Interviewer: What chemical problem does this site pose?

Designer: The target, 3-oxoacyl-[acyl-carrier-protein] reductase, presents a strand whose backbone needs hydrogen-bond partners, flanked by greasy helices and loops. Our 65-residue minibinder has to suit both kinds of surface. Every structure, and every gain, loss or tie we discuss, is computed rather than measured.

Interviewer: The target sequence is: MVVDVGCPVTVERACETILKEHGTVDTLVNNAGILSNNKVEETAVDEWHRLMAVNLDGAFYLTRALLPGMRKQRWGRVVNVCSLAMKTGGLTAGTAYTASKGGLGALTFSLAREVAADGITVNGVAPAYVRTPMVTEQLTSVQREALLRQIPVGRFCEPEEVARLIAFLVSPHAGFITGEIIDINGGLHMD

The starting binder is: SRRRLPRRFRFILVQTGEDEIVRLETPEDEGGPVYVYLPDGPYRLFESVAEAFAEFVEPEPFRLD

In silico complex, binder last:
Amino acid sequence: MVVDVGCPVTVERACETILKEHGTVDTLVNNAGILSNNKVEETAVDEWHRLMAVNLDGAFYLTRALLPGMRKQRWGRVVNVCSLAMKTGGLTAGTAYTASKGGLGALTFSLAREVAADGITVNGVAPAYVRTPMVTEQLTSVQREALLRQIPVGRFCEPEEVARLIAFLVSPHAGFITGEIIDINGGLHMD
Amino acid sequence: SRRRLPRRFRFILVQTGEDEIVRLETPEDEGGPVYVYLPDGPYRLFESVAEAFAEFVEPEPFRLD
């Protein structure tokens, strides 16, 4: 379904429709998706607001709308797709993107603390260097090899590896993991 | 007739990109199928949640400057 996630009224209406159809939503994956590489002086104010609205506020709107149902049934899973950028300050990622993912990380911690007693976990993943069409189609061989040399495991992450991590985090078997942002970066960052 | 309990289903939302919400439905007992409901067509079937996520959870690309 097409929903402007930066618009709270539109998100609220979409969630009302979904909840009428399914009764409840037990699992939410927030995979907000605007990247900017602009540094602070090159970041237009409307670009800043748009990245914050999509990457951070949208996750908040969706979670706020769906969390009451998870609390009522005393079971839920929320996973926020963060980024290596929130942990490093952005190797190539820009100021607005980095700030938005940092905010998403803080939201993850705050919500996890709030709802743990309700049988709900809230976690994040912080991927880097995932093999995407951008990597395979737009980088030169020299650029790709330079990136690979920086990654201790010596390869890009496969999309299936991130998918399997998220699938585990939302499974019934992950109920003791909450408030955690898991690095999946091939050893680029350790914390 | 069969005397088995009805399967319970999990309802999963995946927010992706800037304007897309993907709806998934799967049995609670972890043994597929996963139904994915798309805005522009009939549902698609996947054998697992991980396979569906590989299709619809798209981590943002890394760019060199």

Does p.Arg23Phe/p.Phe53Leu enhance predicted binding?

Designer: No, it reduces it. Phe23, on the binder's second strand, gives up a salt bridge to target Glu21 and meets His22. In the binder's helix, Leu53 no longer reaches target Val29 and Val170, so it may underfill that hydrophobic patch. We keep the starting design.

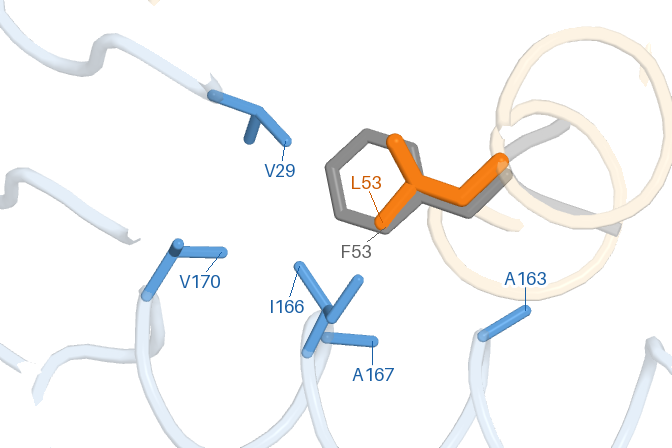
p.Phe53Leu beside target Val29, Ala163, Ile166 and Val170, with the old side chain gray, the new one orange and target residues blue. These views use one predicted model apiece and draw its polar contacts as dashes; the text counts only contacts that most of the models share.

Interviewer: Does p.Glu30Leu/p.Leu64Tyr make a better binder in the model?

Designer: No, a far worse one, with no reliable placement on the target. Binder loop residue Glu30 had hydrogen-bonded to target His173, which leucine's side chain cannot do. Leu64, in the binder's tail, had rested against target Leu139 and Leu147, where tyrosine might be too bulky.

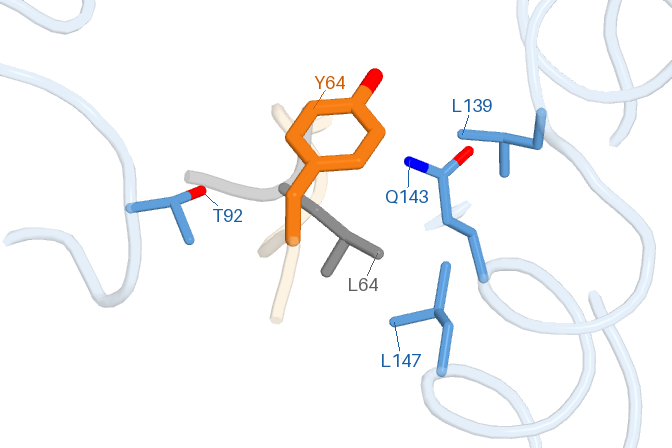
p.Leu64Tyr near target Leu139, Gln143 and Leu147.

Interviewer: Is p.Arg10Met/p.Gln15Phe/p.Arg63Ile/p.Leu64Arg expected to loosen the hold?

Designer: Yes, greatly, and the docking becomes uncertain. Methionine cannot replace binder Arg10's salt bridge to target Asp26, nor phenylalanine Gln15's side-chain bonds to the target backbone. The tail also loses Arg63, which lay along target Leu35, and gains a charge where Leu64 met leucines. Any of these could matter.

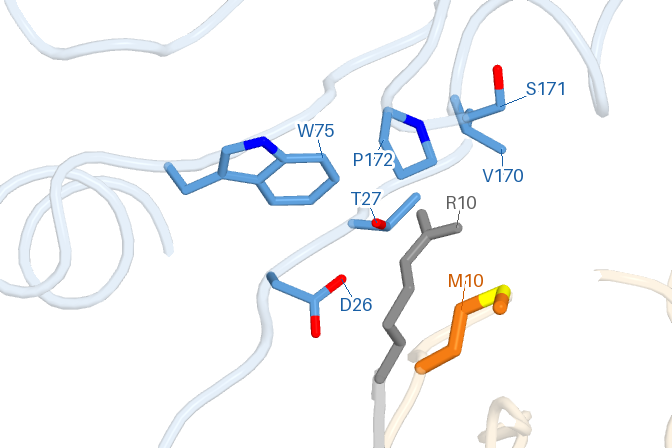
p.Arg10Met, laid onto the earlier pose, near target Asp26, Thr27, Trp75 and Val170.

Interviewer: Does p.Leu13Ile/p.Ile21Val enhance computed binding?

Designer: No, it falls sharply, leaving no trustworthy arrangement. Leu13, on the binder's first strand, had paired with target Thr27 and Val29 and nestled against Ile18, Val25 and Leu66. Binder Ile21 had touched target Val3. Both replacements stay hydrophobic, so branching or reach may be the issue.

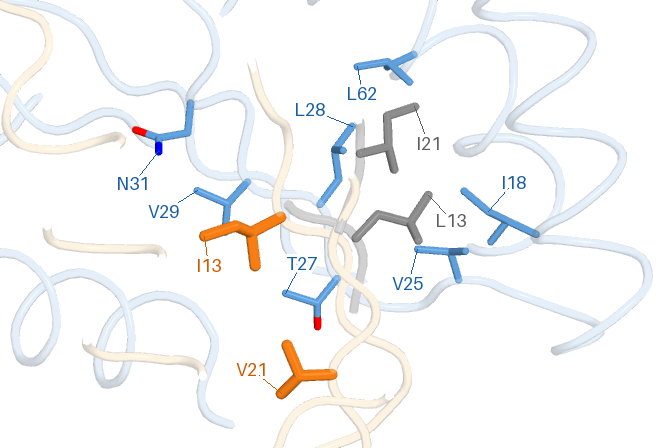
p.Leu13Ile/p.Ile21Val among target Ile18, Val25, Thr27, Val29 and Leu62.

Interviewer: Is p.Arg2Pro/p.Phe11Arg predicted to make a better binder?

Designer: Yes, and it becomes the best design so far. Binder position 2 has no lasting target contact either way. Arg11 keeps the strand pairing with target Asp26 and Thr27, and hydrogen-bonds to the backbone of His22, which phenylalanine only leaned against. That spot may suit a polar group, though Pro2 could contribute.

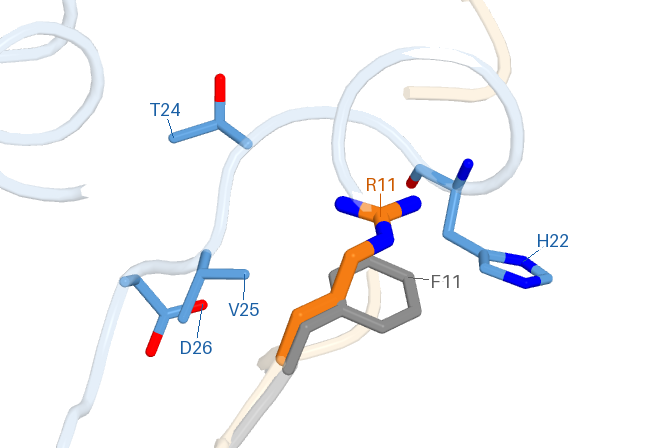
p.Phe11Arg beside target His22, Thr24 and Asp26.

Interviewer: Does p.Gln15Val/p.Gly17Leu/p.Asp19Gly/p.Ile21Phe weaken the modelled hold?

Designer: No, it becomes firmer. Binder Val15 loses glutamine's side-chain bonds, but the backbone pairing now includes target Ala32. Leu17 lies against target Gly33 and bonds to its backbone, while Gly19 still pairs with Val3. Phe21 adds target Ala14 and Ile18 to its neighbours. Longer pairing and fuller hydrophobic cover plausibly help together. This is now the best design so far, and the next step starts from it.

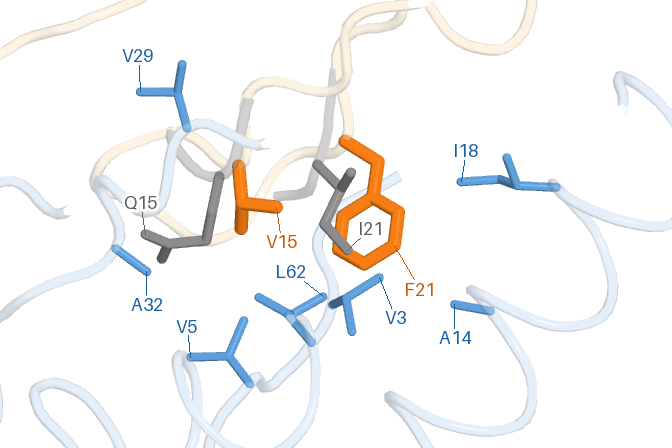
p.Gln15Val/p.Ile21Phe among target Val3, Ala14, Ile18, Ala32 and Leu62.

Interviewer: Does p.Arg11Gln/p.Leu17Ile/p.Arg23Ala/p.Leu64Phe enhance predicted binding?

Designer: No, it reduces it. Binder Gln11 keeps arginine's contacts, but Ile17 loses its close fit against target Gly33, Ala23 loses Ile18, and Phe64 loses Leu147. These small packing losses may add up.

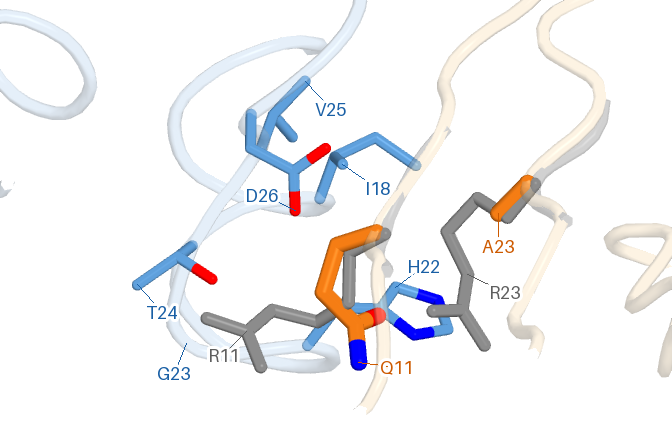
p.Arg11Gln/p.Arg23Ala near target Ile18, His22, Thr24 and Asp26.

Interviewer: Does p.Val49Leu/p.Glu60Asp make a better binder, by prediction?

Designer: No, it's about the same, so we leave both out. Helix residue Leu49 only grazes target Ala167, where valine sat snugly. In the binder's tail, the shorter Asp60 loses the hydrogen bond to target Tyr97 and the salt bridge to Lys101. New contacts from binder Pro59 and Pro61 to target Thr132 may compensate.

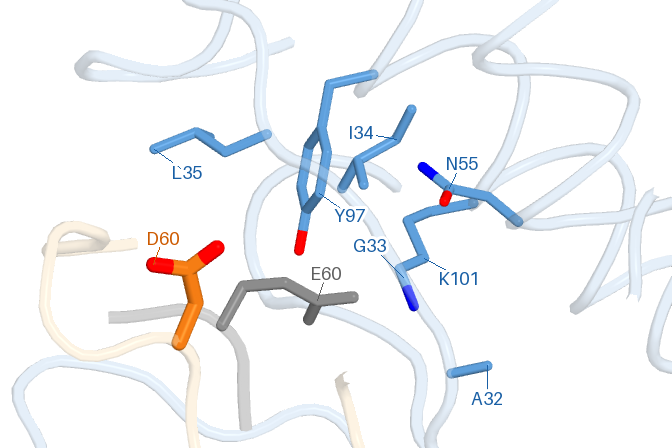
p.Glu60Asp near target Ile34, Tyr97 and Lys101.

Interviewer: Would p.Arg23Tyr/p.Glu58His be expected to reduce the hold?

Designer: No, it is essentially unaffected, and neither is kept. Binder Tyr23 stays against target His22 but leaves Ile18. His58 bonds to target Asn31 through its backbone, as glutamate did, which may explain the tolerance.

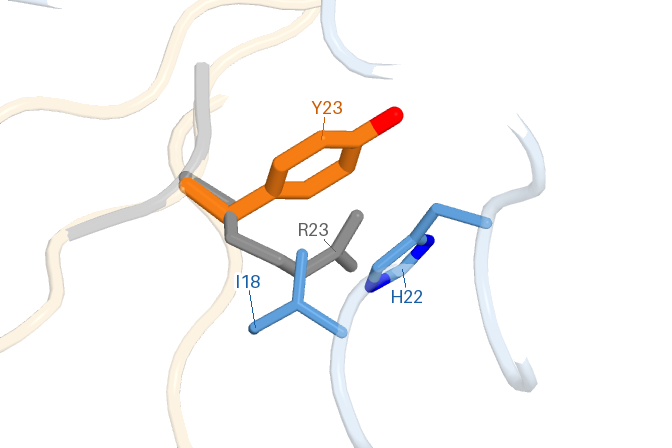
p.Arg23Tyr beside target Ile18 and His22.

Interviewer: Does p.Ile12Thr/p.Glu18Arg/p.Arg23Met/p.Glu58Asp enhance modelled binding?

Designer: No, it reduces it, although the mutated positions keep their contacts: binder Thr12 with target Thr27, Met23 with Ile18 and His22, Asp58 with Asn31. Binder Arg18 remains peripheral. The cost may be indirect, since binder Arg10 loses its bonds to target Asp26, Thr27 and Val170.

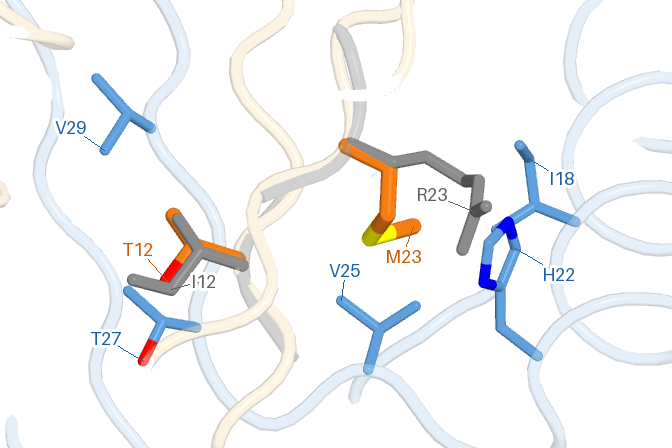
p.Ile12Thr/p.Arg23Met near target Ile18, His22 and Thr27.

Interviewer: Does the model make p.Phe53Tyr/p.Glu58Leu a better binder?

Designer: No, a much worse one. Binder Tyr53 loses target Ala167 and Val170, perhaps because its hydroxyl sits poorly in a nonpolar patch. Leu58 drops the backbone bond to target Asn31, and binder Arg10 again loses its salt bridge.

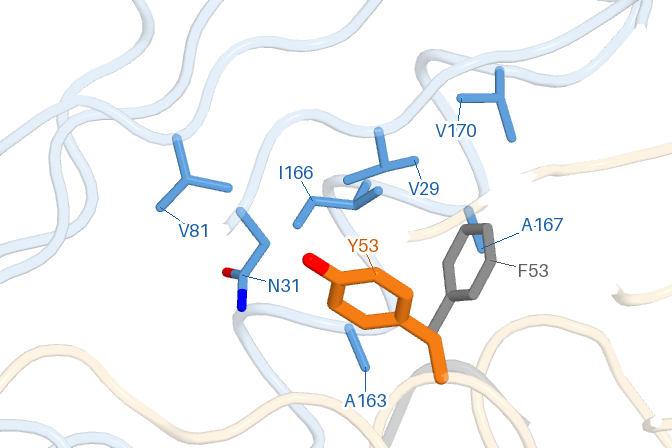
p.Phe53Tyr among target Val29, Ala163, Ile166, Ala167 and Val170.

Interviewer: Does p.Arg23Glu/p.Glu58Gly/p.Phe62Arg/p.Arg63His loosen the predicted hold?

Designer: Yes, it does. Binder Phe62 had lain among target Tyr129, Val135, Leu139 and Leu147, whereas Arg62 meets only Met134. His63 gains hydrogen bonds to target Ser83 and Tyr97, Glu23 loses His22, and Gly58 keeps its backbone bond. I suspect the new bonds cannot repay the lost aromatic packing.

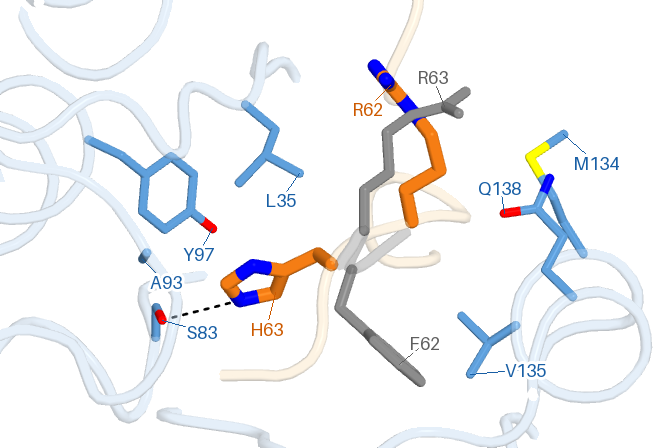
p.Phe62Arg/p.Arg63His, with the old binder laid onto the new pose, near target Ser83, Tyr97, Met134 and Val135.

Interviewer: Does p.Glu18Arg/p.Arg23Thr/p.Phe62Arg/p.Arg63Pro enhance computed binding?

Designer: No, it reduces it. Binder Arg62 again leaves the hydrophobic cluster, and Pro63 loses the backbone bonds to target Asn37 and Thr92. Thr23 gives up target Ile18, while Arg18 stays at the margin. A poorly anchored tail seems the likeliest cause.

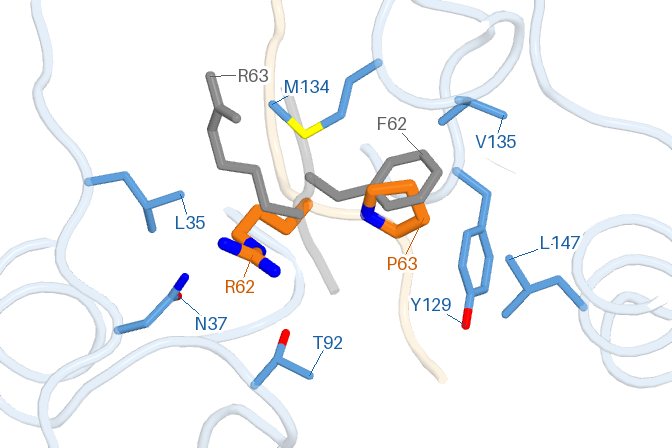
p.Phe62Arg/p.Arg63Pro near target Asn37, Thr92, Tyr129 and Leu147.

Interviewer: Is p.Phe9Met/p.Ile12Leu a better binder in the prediction?

Designer: No, it's about level, and isn't carried forward. Binder position 9 merely brushes target Asp26 with either residue, and Leu12 rests on target Thr27 as isoleucine did. These first-strand positions seem to accept similar hydrophobic side chains.

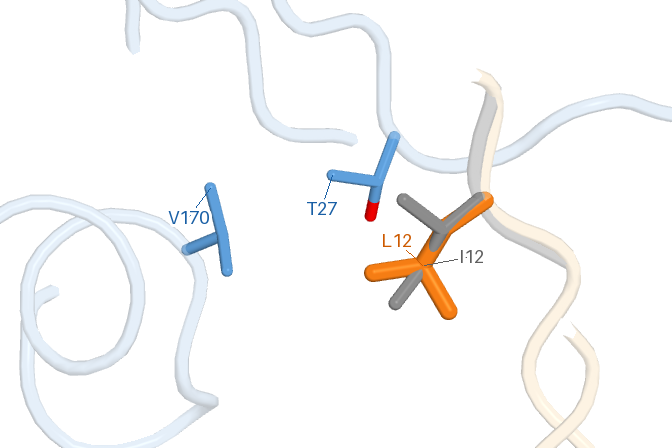
p.Ile12Leu near target Thr27 and Val170.

Interviewer: Is the modelled hold reduced by p.Leu13Arg/p.Phe53Val?

Designer: Yes, severely, and the binder shifts. Its Arg13 leaves target Ile18 and Leu28 and loses the strand pairing, bonding instead to Thr27 and the Val170 backbone. Val53 retains only target Ala163 and Ile166. Weakening both hydrophobic anchors probably lets the binder slide.

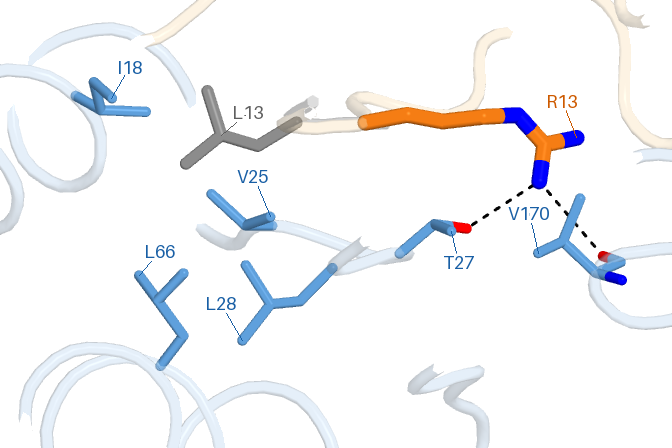
p.Leu13Arg near target Ile18, Thr27, Leu28 and Val170.

Interviewer: Does p.Leu13Arg/p.Arg63Gln enhance predicted binding?

Designer: No, it reduces it greatly. Here binder Arg13 keeps the strand pairing but trades target Ile18 and Leu28 for Val25. Gln63 loses target Leu35 while still bonding to Thr92. With Phe53 intact, suspicion falls on the charge at a greasy site, though Gln63 may share the blame.

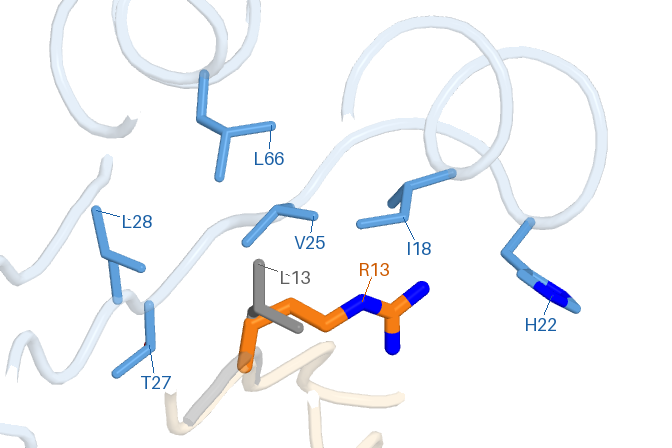
p.Leu13Arg near target Ile18, Val25, Leu28 and Leu66.

Interviewer: Is p.Arg11Ala/p.Leu17Phe/p.Glu20Arg/p.Pro59Asn expected to make a better binder?

Designer: No, a worse one. Binder Ala11 keeps its backbone pairing but loses target Thr24. Phe17 preserves the contacts with target Gly33, and Arg20 gains Val2. Asn59 abandons target Pro127 and Val130, where proline's nonpolar ring had fitted, which may unsettle the tail.

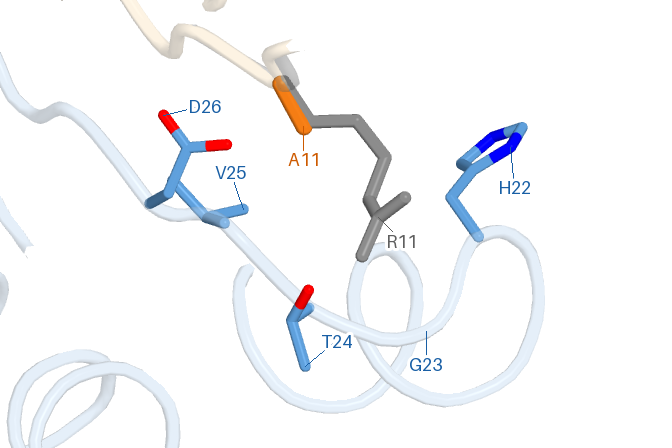
p.Arg11Ala beside target His22, Thr24 and Asp26.

Interviewer: Which design comes out best overall?

Designer: The one carrying p.Arg2Pro/p.Phe11Arg/p.Gln15Val/p.Gly17Leu/p.Asp19Gly/p.Ile21Phe. It is predicted to bind far better than the start, with a confidently modelled interface.

Its sequence is: SPRRLPRRFRRILVVTLEGEFVRLETPEDEGGPVYVYLPDGPYRLFESVAEAFAEFVEPEPFRLD

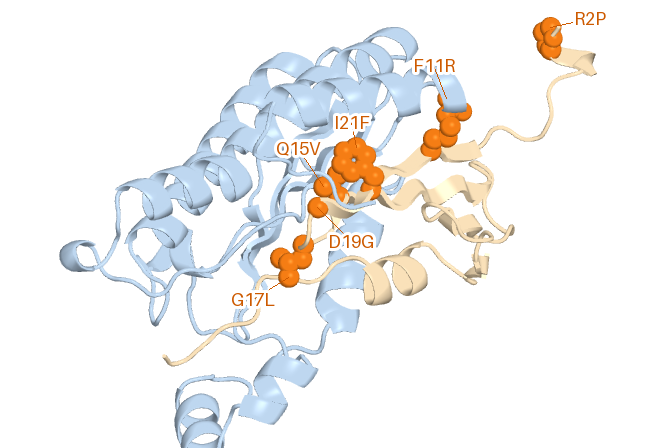
The final complex, with the target pale blue, the binder pale orange and side chains that differ from the start as orange spheres.

Interviewer: So what does this target want from a binder?

Designer: Mutations always came in groups, so individual roles are inferred. The predictions favor a binder strand, positions 11 to 17, paired with the target backbone between Asp26 and Gly33. Arginine suits binder position 10, opposite target Asp26, and position 11, beside Thr24.

They also favor well-fitted hydrophobic side chains: binder Leu13, Val15 and Phe21 toward target Ile18, Leu28 and Leu62, and Phe53 on the patch around target Ile166. The binder's tail does best with Pro59 against target Pro127, and Phe62 and Leu64 against Leu139 and Leu147.

Binder positions 9, 12, 23, 49, 58 and 60 accept some substitutions without a net gain. The predictions argue against charge at 13 or 62, a smaller or hydroxyl-bearing side chain at 53, and changes that disturb Arg10's salt bridge.